User: The target is an AraC effector-binding domain-containing protein from the Terrabacteria group.

Target sequence: MTNEPRVADRPSTAYVAVTRSVPMSGLAGVADEIPRVIQQADRLGLAPAGPPFFRYVVIDMARELVVEAGVPLAEIVPTGTDLGDLEAGVLPAGRYATVVHTGHPDTLEGATGRLLRWAADAGLSFDVRPSDRGDVWGCRLESYLTDPRVEPDLSRWETELAFRLADDPS

Starting minibinder: GDELLARYAAAFIVASARSFRVLMEDNDLELFEYYLRQLPKHVEEEITRSFVRSMVEKVDSDRHPEFKEKLLEVLR

Predicted structure:
């Protein structure tokens, strides 16, 4: 049974990541850096608190994406930690439109479109603003839940999509 | 631990699927082949072959024969 989209409250979550500006054709190269992010976190004593993710920070359909690839952490990274070229931050608390998609990786673009459409049909507004560089998202997450060693059937892979909604106007 | 690192391969496959679609549309065989050759370095052979097999099924031989041939080379 396919999971249905829903709205969920999510807490602030610390994370560590690399940030890259790439065309969509370069995303595999960004994913390739995730093991280094995990290994560096381990070296620094930073405890992971969830699966690896892509965070789409800026989406420019015609040019480039600004993407963070990383892992959530159990605690905020202490000020002054030498992260090298990694960045630390906090995934913002708030309401998120979310779904756990089950399906082959090739179906994920369709699942993304369905979540966006679902939210629009429900009258929800995303935390996103246009800019000269493209659409700037408050927090647009794609988290990889499946361990391929346990589940080699790609059609059964699970990917969580979580897109932060705009705060309610006062 | 080892589960977190194993899940990286899922991220890599998802990113690769997106990259491959765009690279075929842009007719960038060189970069397509580069990322295709990265798969075995990051993804177990069974998963790599399953993913590549699914791509072969989706690629139009009349439109992208060179890309399909690169995919088929992985399956040999």
């Amino acid at each position: 049974m396919t999971n249905e989209p829903r709205v969920a409250d999510r807490p602030s979550t610390a994370y560590v990541a690399v940030t890259r500006s790439v065309p969509m054709s370069g995303l595999a190269g960004v994913a390739d850096e995730i093991p280094r992010v995990i290994q560096q976190a381990d070296r620094l004593g930073l405890a992971p608190a969830g699966p690896p993710f892509f965070r789409y920070v800026v989406i420019d359909m015609a040019r480039e994406l600004v993407v963070e690839a990383g892992v959530p952490l159990a605690e905020i990274v202490p000020t002054g930690t030498d992260l090298g070229d990694l960045e630390a931050g906090v995934l913002p608390a708030g309401r998120y439109a979310t779904v756990v998609h089950t399906g082959h990786p090739d179906t994920l673009e369709g699942a993304t479109g369905r979540l966006l459409r679902w939210a629009a049909d429900a009258g929800l507004s995303f935390d996103v603003r246009p800019s000269d560089r493209g659409d700037v998202w408050g927090c647009r997450l794609e988290s990889y839940l499946t361990d391929p060693r346990v589940e080699p059937d790609l059609s059964r892979w699970e990917t969580e999509l979580a897109f932060r909604l705009a705060d309610d106007p006062s | 631990g080892d589960e977190l690192l194993a899940r990286y391969a899922a991220a890599f496959i998802v990113a690769s699927a997106r990259s491959f679609r765009v690279l075929m549309e842009d007719n960038d065989l060189e970069l397509f082949e580069y990322y295709l050759r990265q798969l075995p370095k990051h993804v177990e052979e069974e998963i790599t072959r399953s993913f590549v097999r699914s791509m072969v099924e989706k690629v139009d031989s009349d439109r992208h024969p060179e890309f399909k041939e690169k995919l088929l080379e992985v399956l040999r």

All structures and binding outcomes here are predictions, untested by experiment.

The first round is R21K, where binder Arg21 forms a salt bridge with target Glu109. What outcome would you anticipate?

Expert: Essentially no change in predicted binding. Lysine keeps the bridge, so either positive side chain seems to serve.

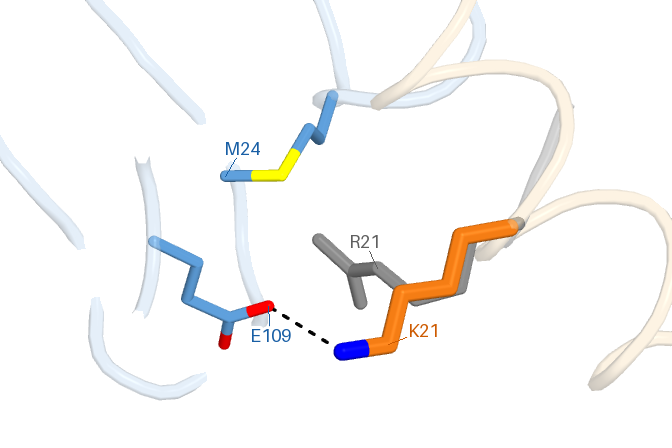
R21K near target Met24 and Glu109, with the old side chain gray, the new one orange and target residues blue. Only one of the repeated predictions is pictured each time, with dashes for its possible hydrogen bonds; some don't hold up in repeat predictions, and the text doesn't count them.

User: Binder Glu46, in the third helix, rests against target Pro152. How would E46L fare?

Expert: Likely far worse than the starting design, with no reliable placement on the target. Leucine removes a charge, but the proline contact doesn't explain so large a drop.

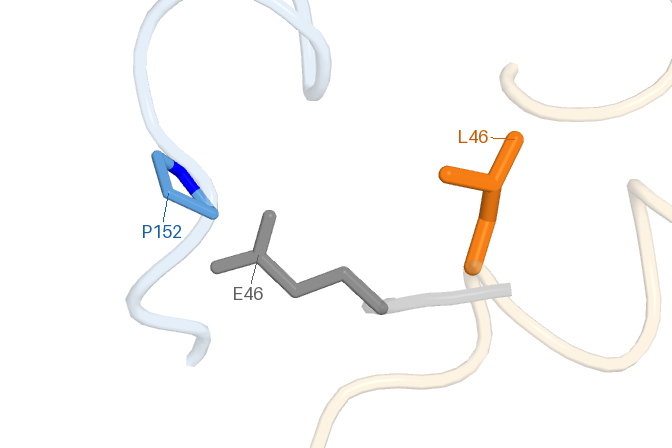
E46L laid onto the earlier pose, beside target Pro152.

User: Does A10M+V14D+E44Q+I47V weaken binding? Ala10 touches target Trp157; Val14 meets Pro105, Leu108 and Tyr144; Glu44 grazes Arg149; and Ile47 meets Pro148, Pro152, Leu154 and Trp157.

Expert: Yes, predicted binding is far weaker, with no dependable pose. Putting aspartate's charge into Val14's hydrophobic surroundings is a plausible cause, though no edit is isolated.

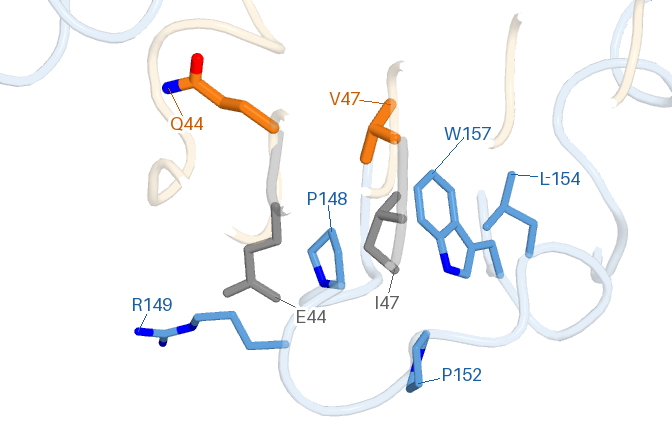
I47V and E44Q laid onto the earlier pose, near target Pro148, Arg149, Pro152, Leu154 and Trp157.

User: Binder Ser50 only brushes target Leu154. What would you expect from S50M?

Expert: A large predicted decline, and the binder's position becomes uncertain. Methionine may be too long for this spot, but there are no contacts to confirm that.

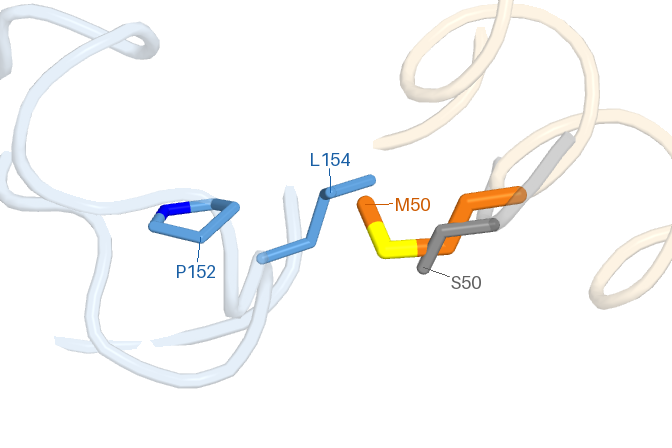
S50M laid onto the earlier pose, near target Pro152 and Leu154.

User: Ile13, in the binder's first helix, touches target Pro105 and Trp157. How would I13A compare?

Expert: Likely worse than the starting design. Alanine keeps Trp157 but loses Pro105, probably leaving this nonpolar patch less well covered.

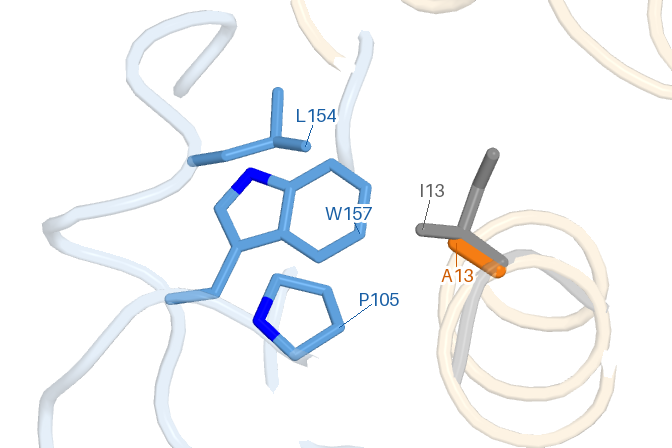
I13A with target Pro105, Leu154 and Trp157.

User: Binder Val22 lies against target Met24 and Ser25. Does V22I weaken binding?

Expert: No, it is predicted to strengthen it, making this the best design so far. Isoleucine has the same partners, and binder Ser19 loses its hydrogen bond to Met24's backbone, so the contacts don't explain the gain.

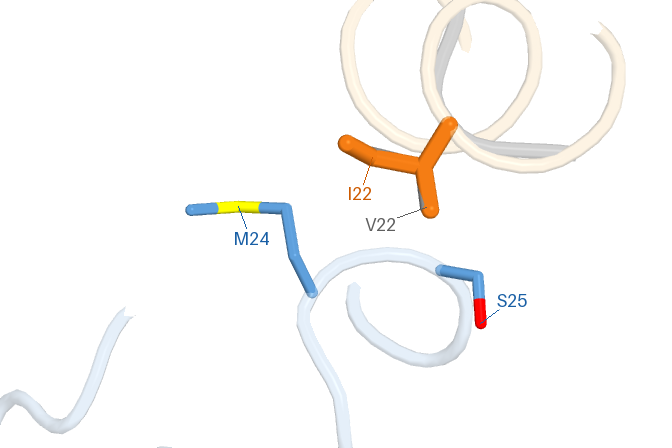
V22I beside target Met24 and Ser25.

User: Binder Ala15 sits against target Leu27, Ala28 and Phe54. What do you anticipate from A15V?

Expert: A decline in predicted binding. Valine trades Ala28 for Ala31, and contacts form elsewhere along the helix. Its bulk may shift how the helix sits, but the contacts show no clear penalty.

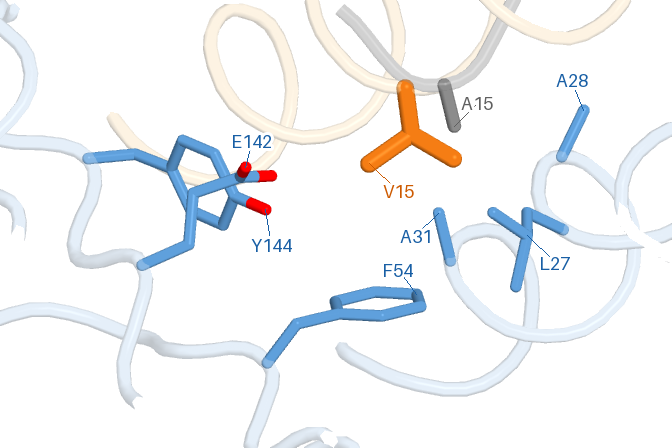
A15V among target Leu27, Ala28, Ala31, Phe54, Glu142 and Tyr144.

User: How would L5Y+A10M+I22A+I47V fare? Leu5 touches target Pro35 and Ile38; Ala10, Trp157; Ile22, Met24 and Ser25; and Ile47, Pro152, Leu154 and Trp157.

Expert: Likely better, and all four edits carry forward. Met10 reaches target Tyr144, Thr146, Pro148, Trp157 and Thr159, suggesting that it fills space alanine leaves empty. Tyr5 trades Ile38 for Gln39, Ala22 keeps its partners, and Val47 loses Leu154. Binder Ser19 gains hydrogen bonds to the backbone of target Met24 and Leu27. No edit earns the credit alone, but since A10M and I47V are tolerated here, suspicion for the third round falls on V14D or E44Q.

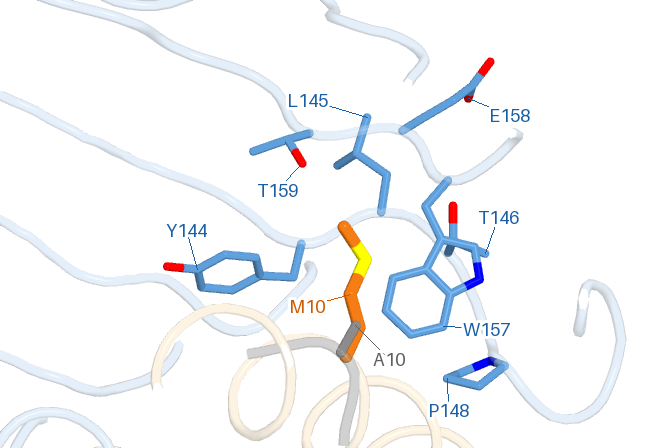
A10M among target Tyr144, Thr146, Pro148, Trp157 and Thr159.

User: Does Y5H+V14A+A17L+F51Y weaken binding? Tyr5 meets target Pro35 and Gln39; Val14 meets Pro105, Leu108 and Tyr144; Ala17 skims Asp106; and Phe51 touches Leu154.

Expert: Yes, the prediction is far weaker and gives no trustworthy pose. As in the third round, Val14 is replaced, hinting that its hydrophobic fit matters, though the other edits could be responsible.

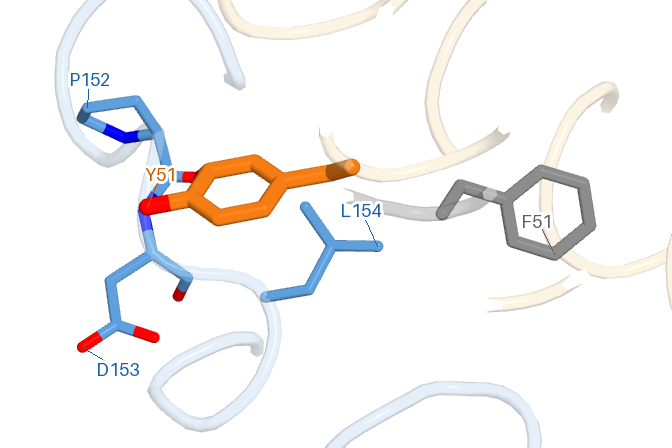
F51Y with target Pro152, Asp153 and Leu154.

User: In the best design so far, Ala15 touches only target Leu27. What would you expect from A15I?

Expert: Essentially no predicted change, so alanine stays. Isoleucine adds target Ala31 and Phe54, while binder Ser19 loses its hydrogen bond to Ser25's backbone. These effects may cancel.

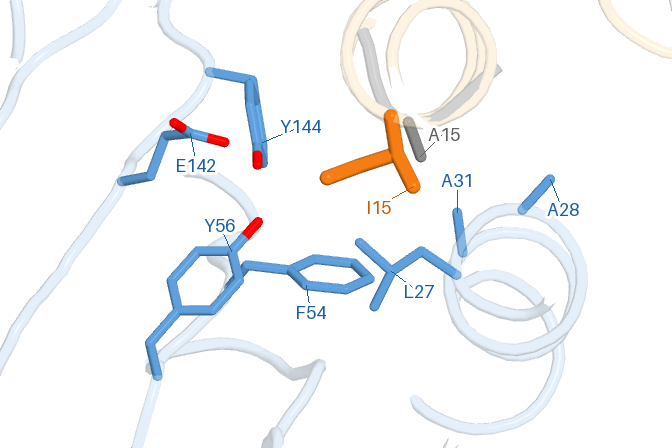
A15I with target residues including Leu27, Ala31 and Phe54.

User: How would I13T+D26E+Y35R+E57K compare? Ile13 touches target Trp157, Asp26 grazes Ser25, Tyr35 lies over Ala28 and Gly29, and Glu57 has no lasting partner.

Expert: Likely on par with the best design so far, and none is kept. Thr13 retains Trp157, Glu26 hydrogen-bonds to Ser25, Arg35 gives up Gly29 but forms a salt bridge with Asp32, and Lys57 stays unengaged. Gains and losses could be masking each other.

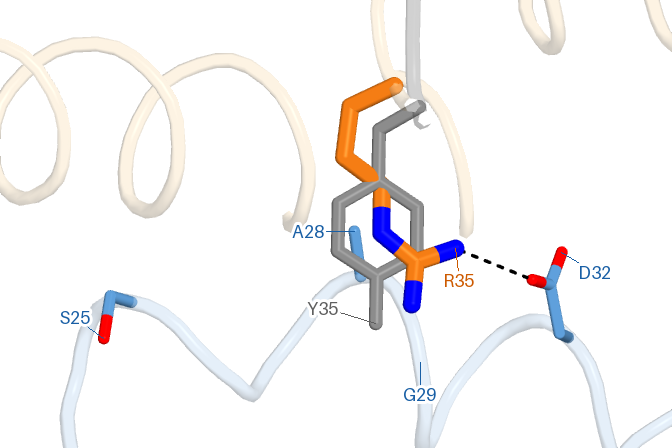
Y35R near target Ser25, Ala28, Gly29 and Asp32.

User: Does A15V weaken the current design, where Ala15 contacts just target Leu27?

Expert: No, predicted binding is about unchanged. Like isoleucine, valine adds Ala31 and Phe54 while binder Ser19 loses its bond to Ser25. Its earlier cost therefore seems to depend on the surrounding sequence.

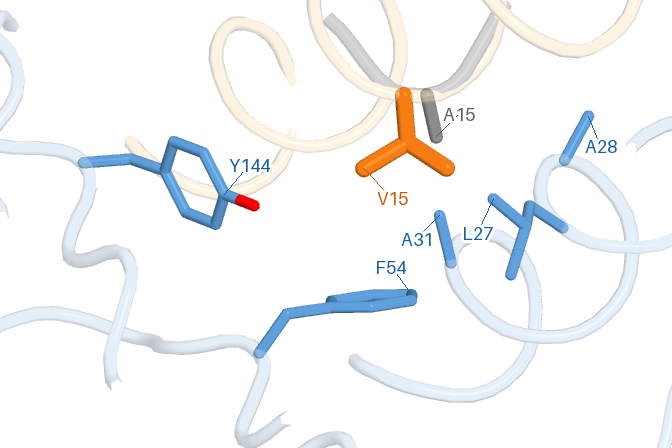
A15V among target Leu27, Ala28, Ala31, Phe54 and Tyr144.

User: Binder Tyr8 touches target Ala31, Asp32, Ile34 and Pro35, and hydrogen-bonds to Asp32. What do you anticipate from Y8K?

Expert: Essentially no change in modelled binding. Lysine keeps only Ile34 and Pro35, presumably through its carbon chain, so the ring and its hydrogen bond look dispensable.

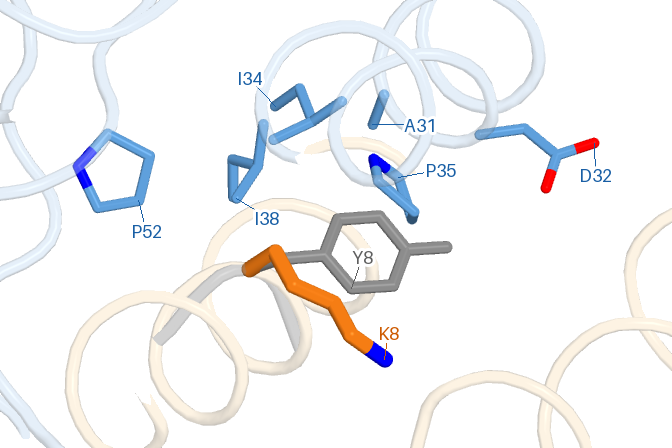
Y8K near target Ala31, Asp32, Ile34 and Pro35.

User: Binder Arg18 lies against target Met24 and Leu27, hydrogen-bonds to Tyr56 and forms a salt bridge with Glu142. How would R18K fare?

Expert: Likely on par. Lysine preserves all of these, suggesting that a long chain with a positive tip suffices.

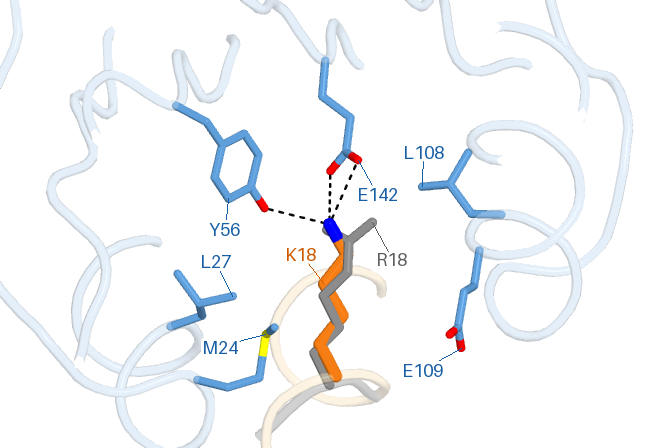
R18K with target residues including Met24, Leu27, Tyr56 and Glu142.

User: Ser61, in a binder loop, has no consistent target contact. Does S61P weaken binding?

Expert: No, predicted binding holds level. Proline also stays clear of the target, and the loop apparently tolerates its rigidity.

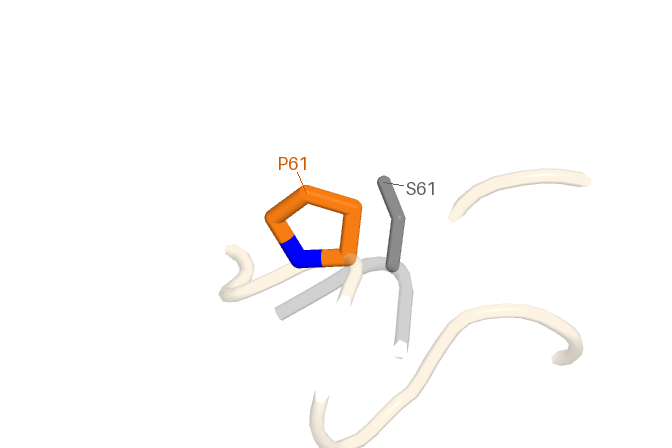
S61P, with no target residue close enough to draw.

User: Binder Ala11 touches target Tyr144. What would you expect from A11F?

Expert: Essentially no predicted change. The ring adds target Ala31, Ile34, Pro52, Phe53 and Phe54, but binder Leu4 loses Pro48, Arg7 loses Pro52, and Tyr8 loses its hydrogen bond to Asp32. Making room may cost what the ring gains.

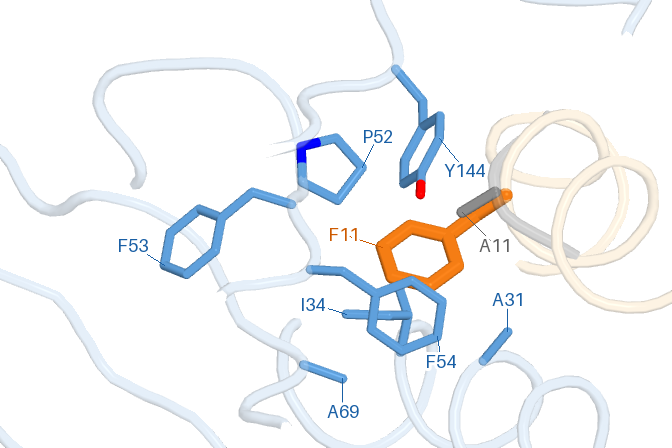
A11F among target Ala31, Ile34, Pro52, Phe53, Phe54 and Tyr144.

User: Binder Ala6 rests against target Arg149. How would A6N compare?

Expert: Likely level with the best design so far. Asparagine hydrogen-bonds to target Asp147 and Arg149, while binder Tyr8 loses hold of Asp32. Such bonds may do little more than replace those made with water.

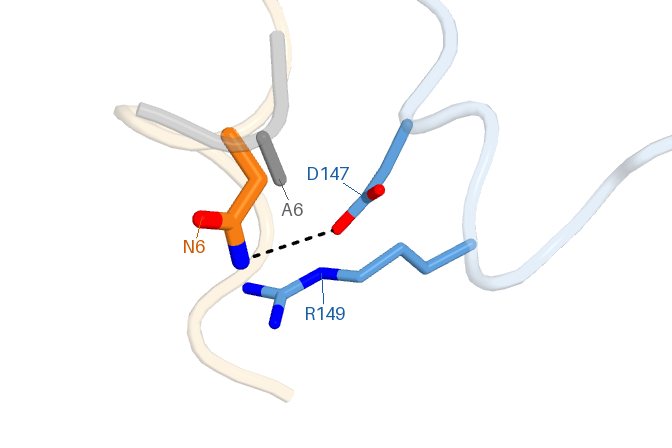
A6N beside target Asp147 and Arg149.

User: Tyr35, in the binder's second helix, covers target Ala28 and Gly29. Does Y35W weaken binding?

Expert: No, predicted binding is stronger, and the edit is kept. Tryptophan retains both partners and extends to Asp32, which binder Tyr8 releases. The broader ring probably covers more of the flat helix surface that these small target residues leave open.

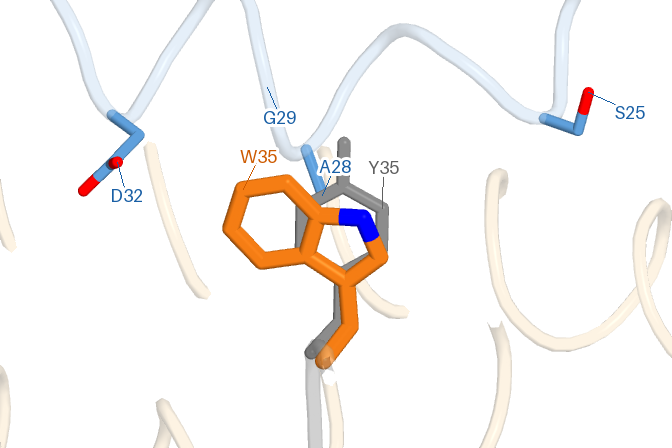
Y35W near target Ser25, Ala28, Gly29 and Asp32.

User: Which design is best overall?

Expert: The one carrying L5Y+A10M+V22A+Y35W+I47V, predicted to bind far better than the start, with a confidently modelled interface.

Final sequence: GDELYARYAMAFIVASARSFRALMEDNDLELFEYWLRQLPKHVEEEVTRSFVRSMVEKVDSDRHPEFKEKLLEVLR

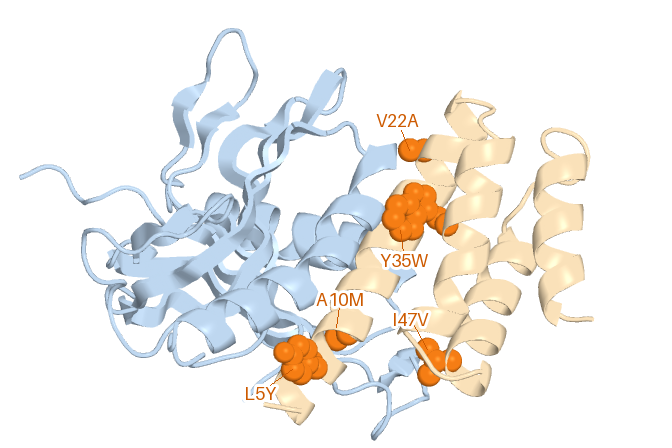
The final complex, with the target pale blue, the binder pale orange and the changed side chains as orange spheres.

User: What does this target want from a binder?

Expert: The predictions favor a largely hydrophobic face on the binder's first helix. Met10 and Val14 meet the target patch around Tyr144, and Ile13 lies against Trp157, though Met10 and Val14 are never tested alone. Leu4 and Phe12 also make nonpolar contacts, and Ser19 bonds to the target backbone, but none of these is varied. Positions 18 and 21 suit arginine or lysine, facing target Glu142 and Glu109. On the second helix, tryptophan is favored at 35, over target Ala28 and Gly29.

Alanine suffices at binder positions 6, 11 and 15, where larger side chains add contacts without predicted benefit. The predictions argue against alanine at 13, leucine at 46 and methionine at 50, and, less certainly, against a charged or smaller side chain at 14.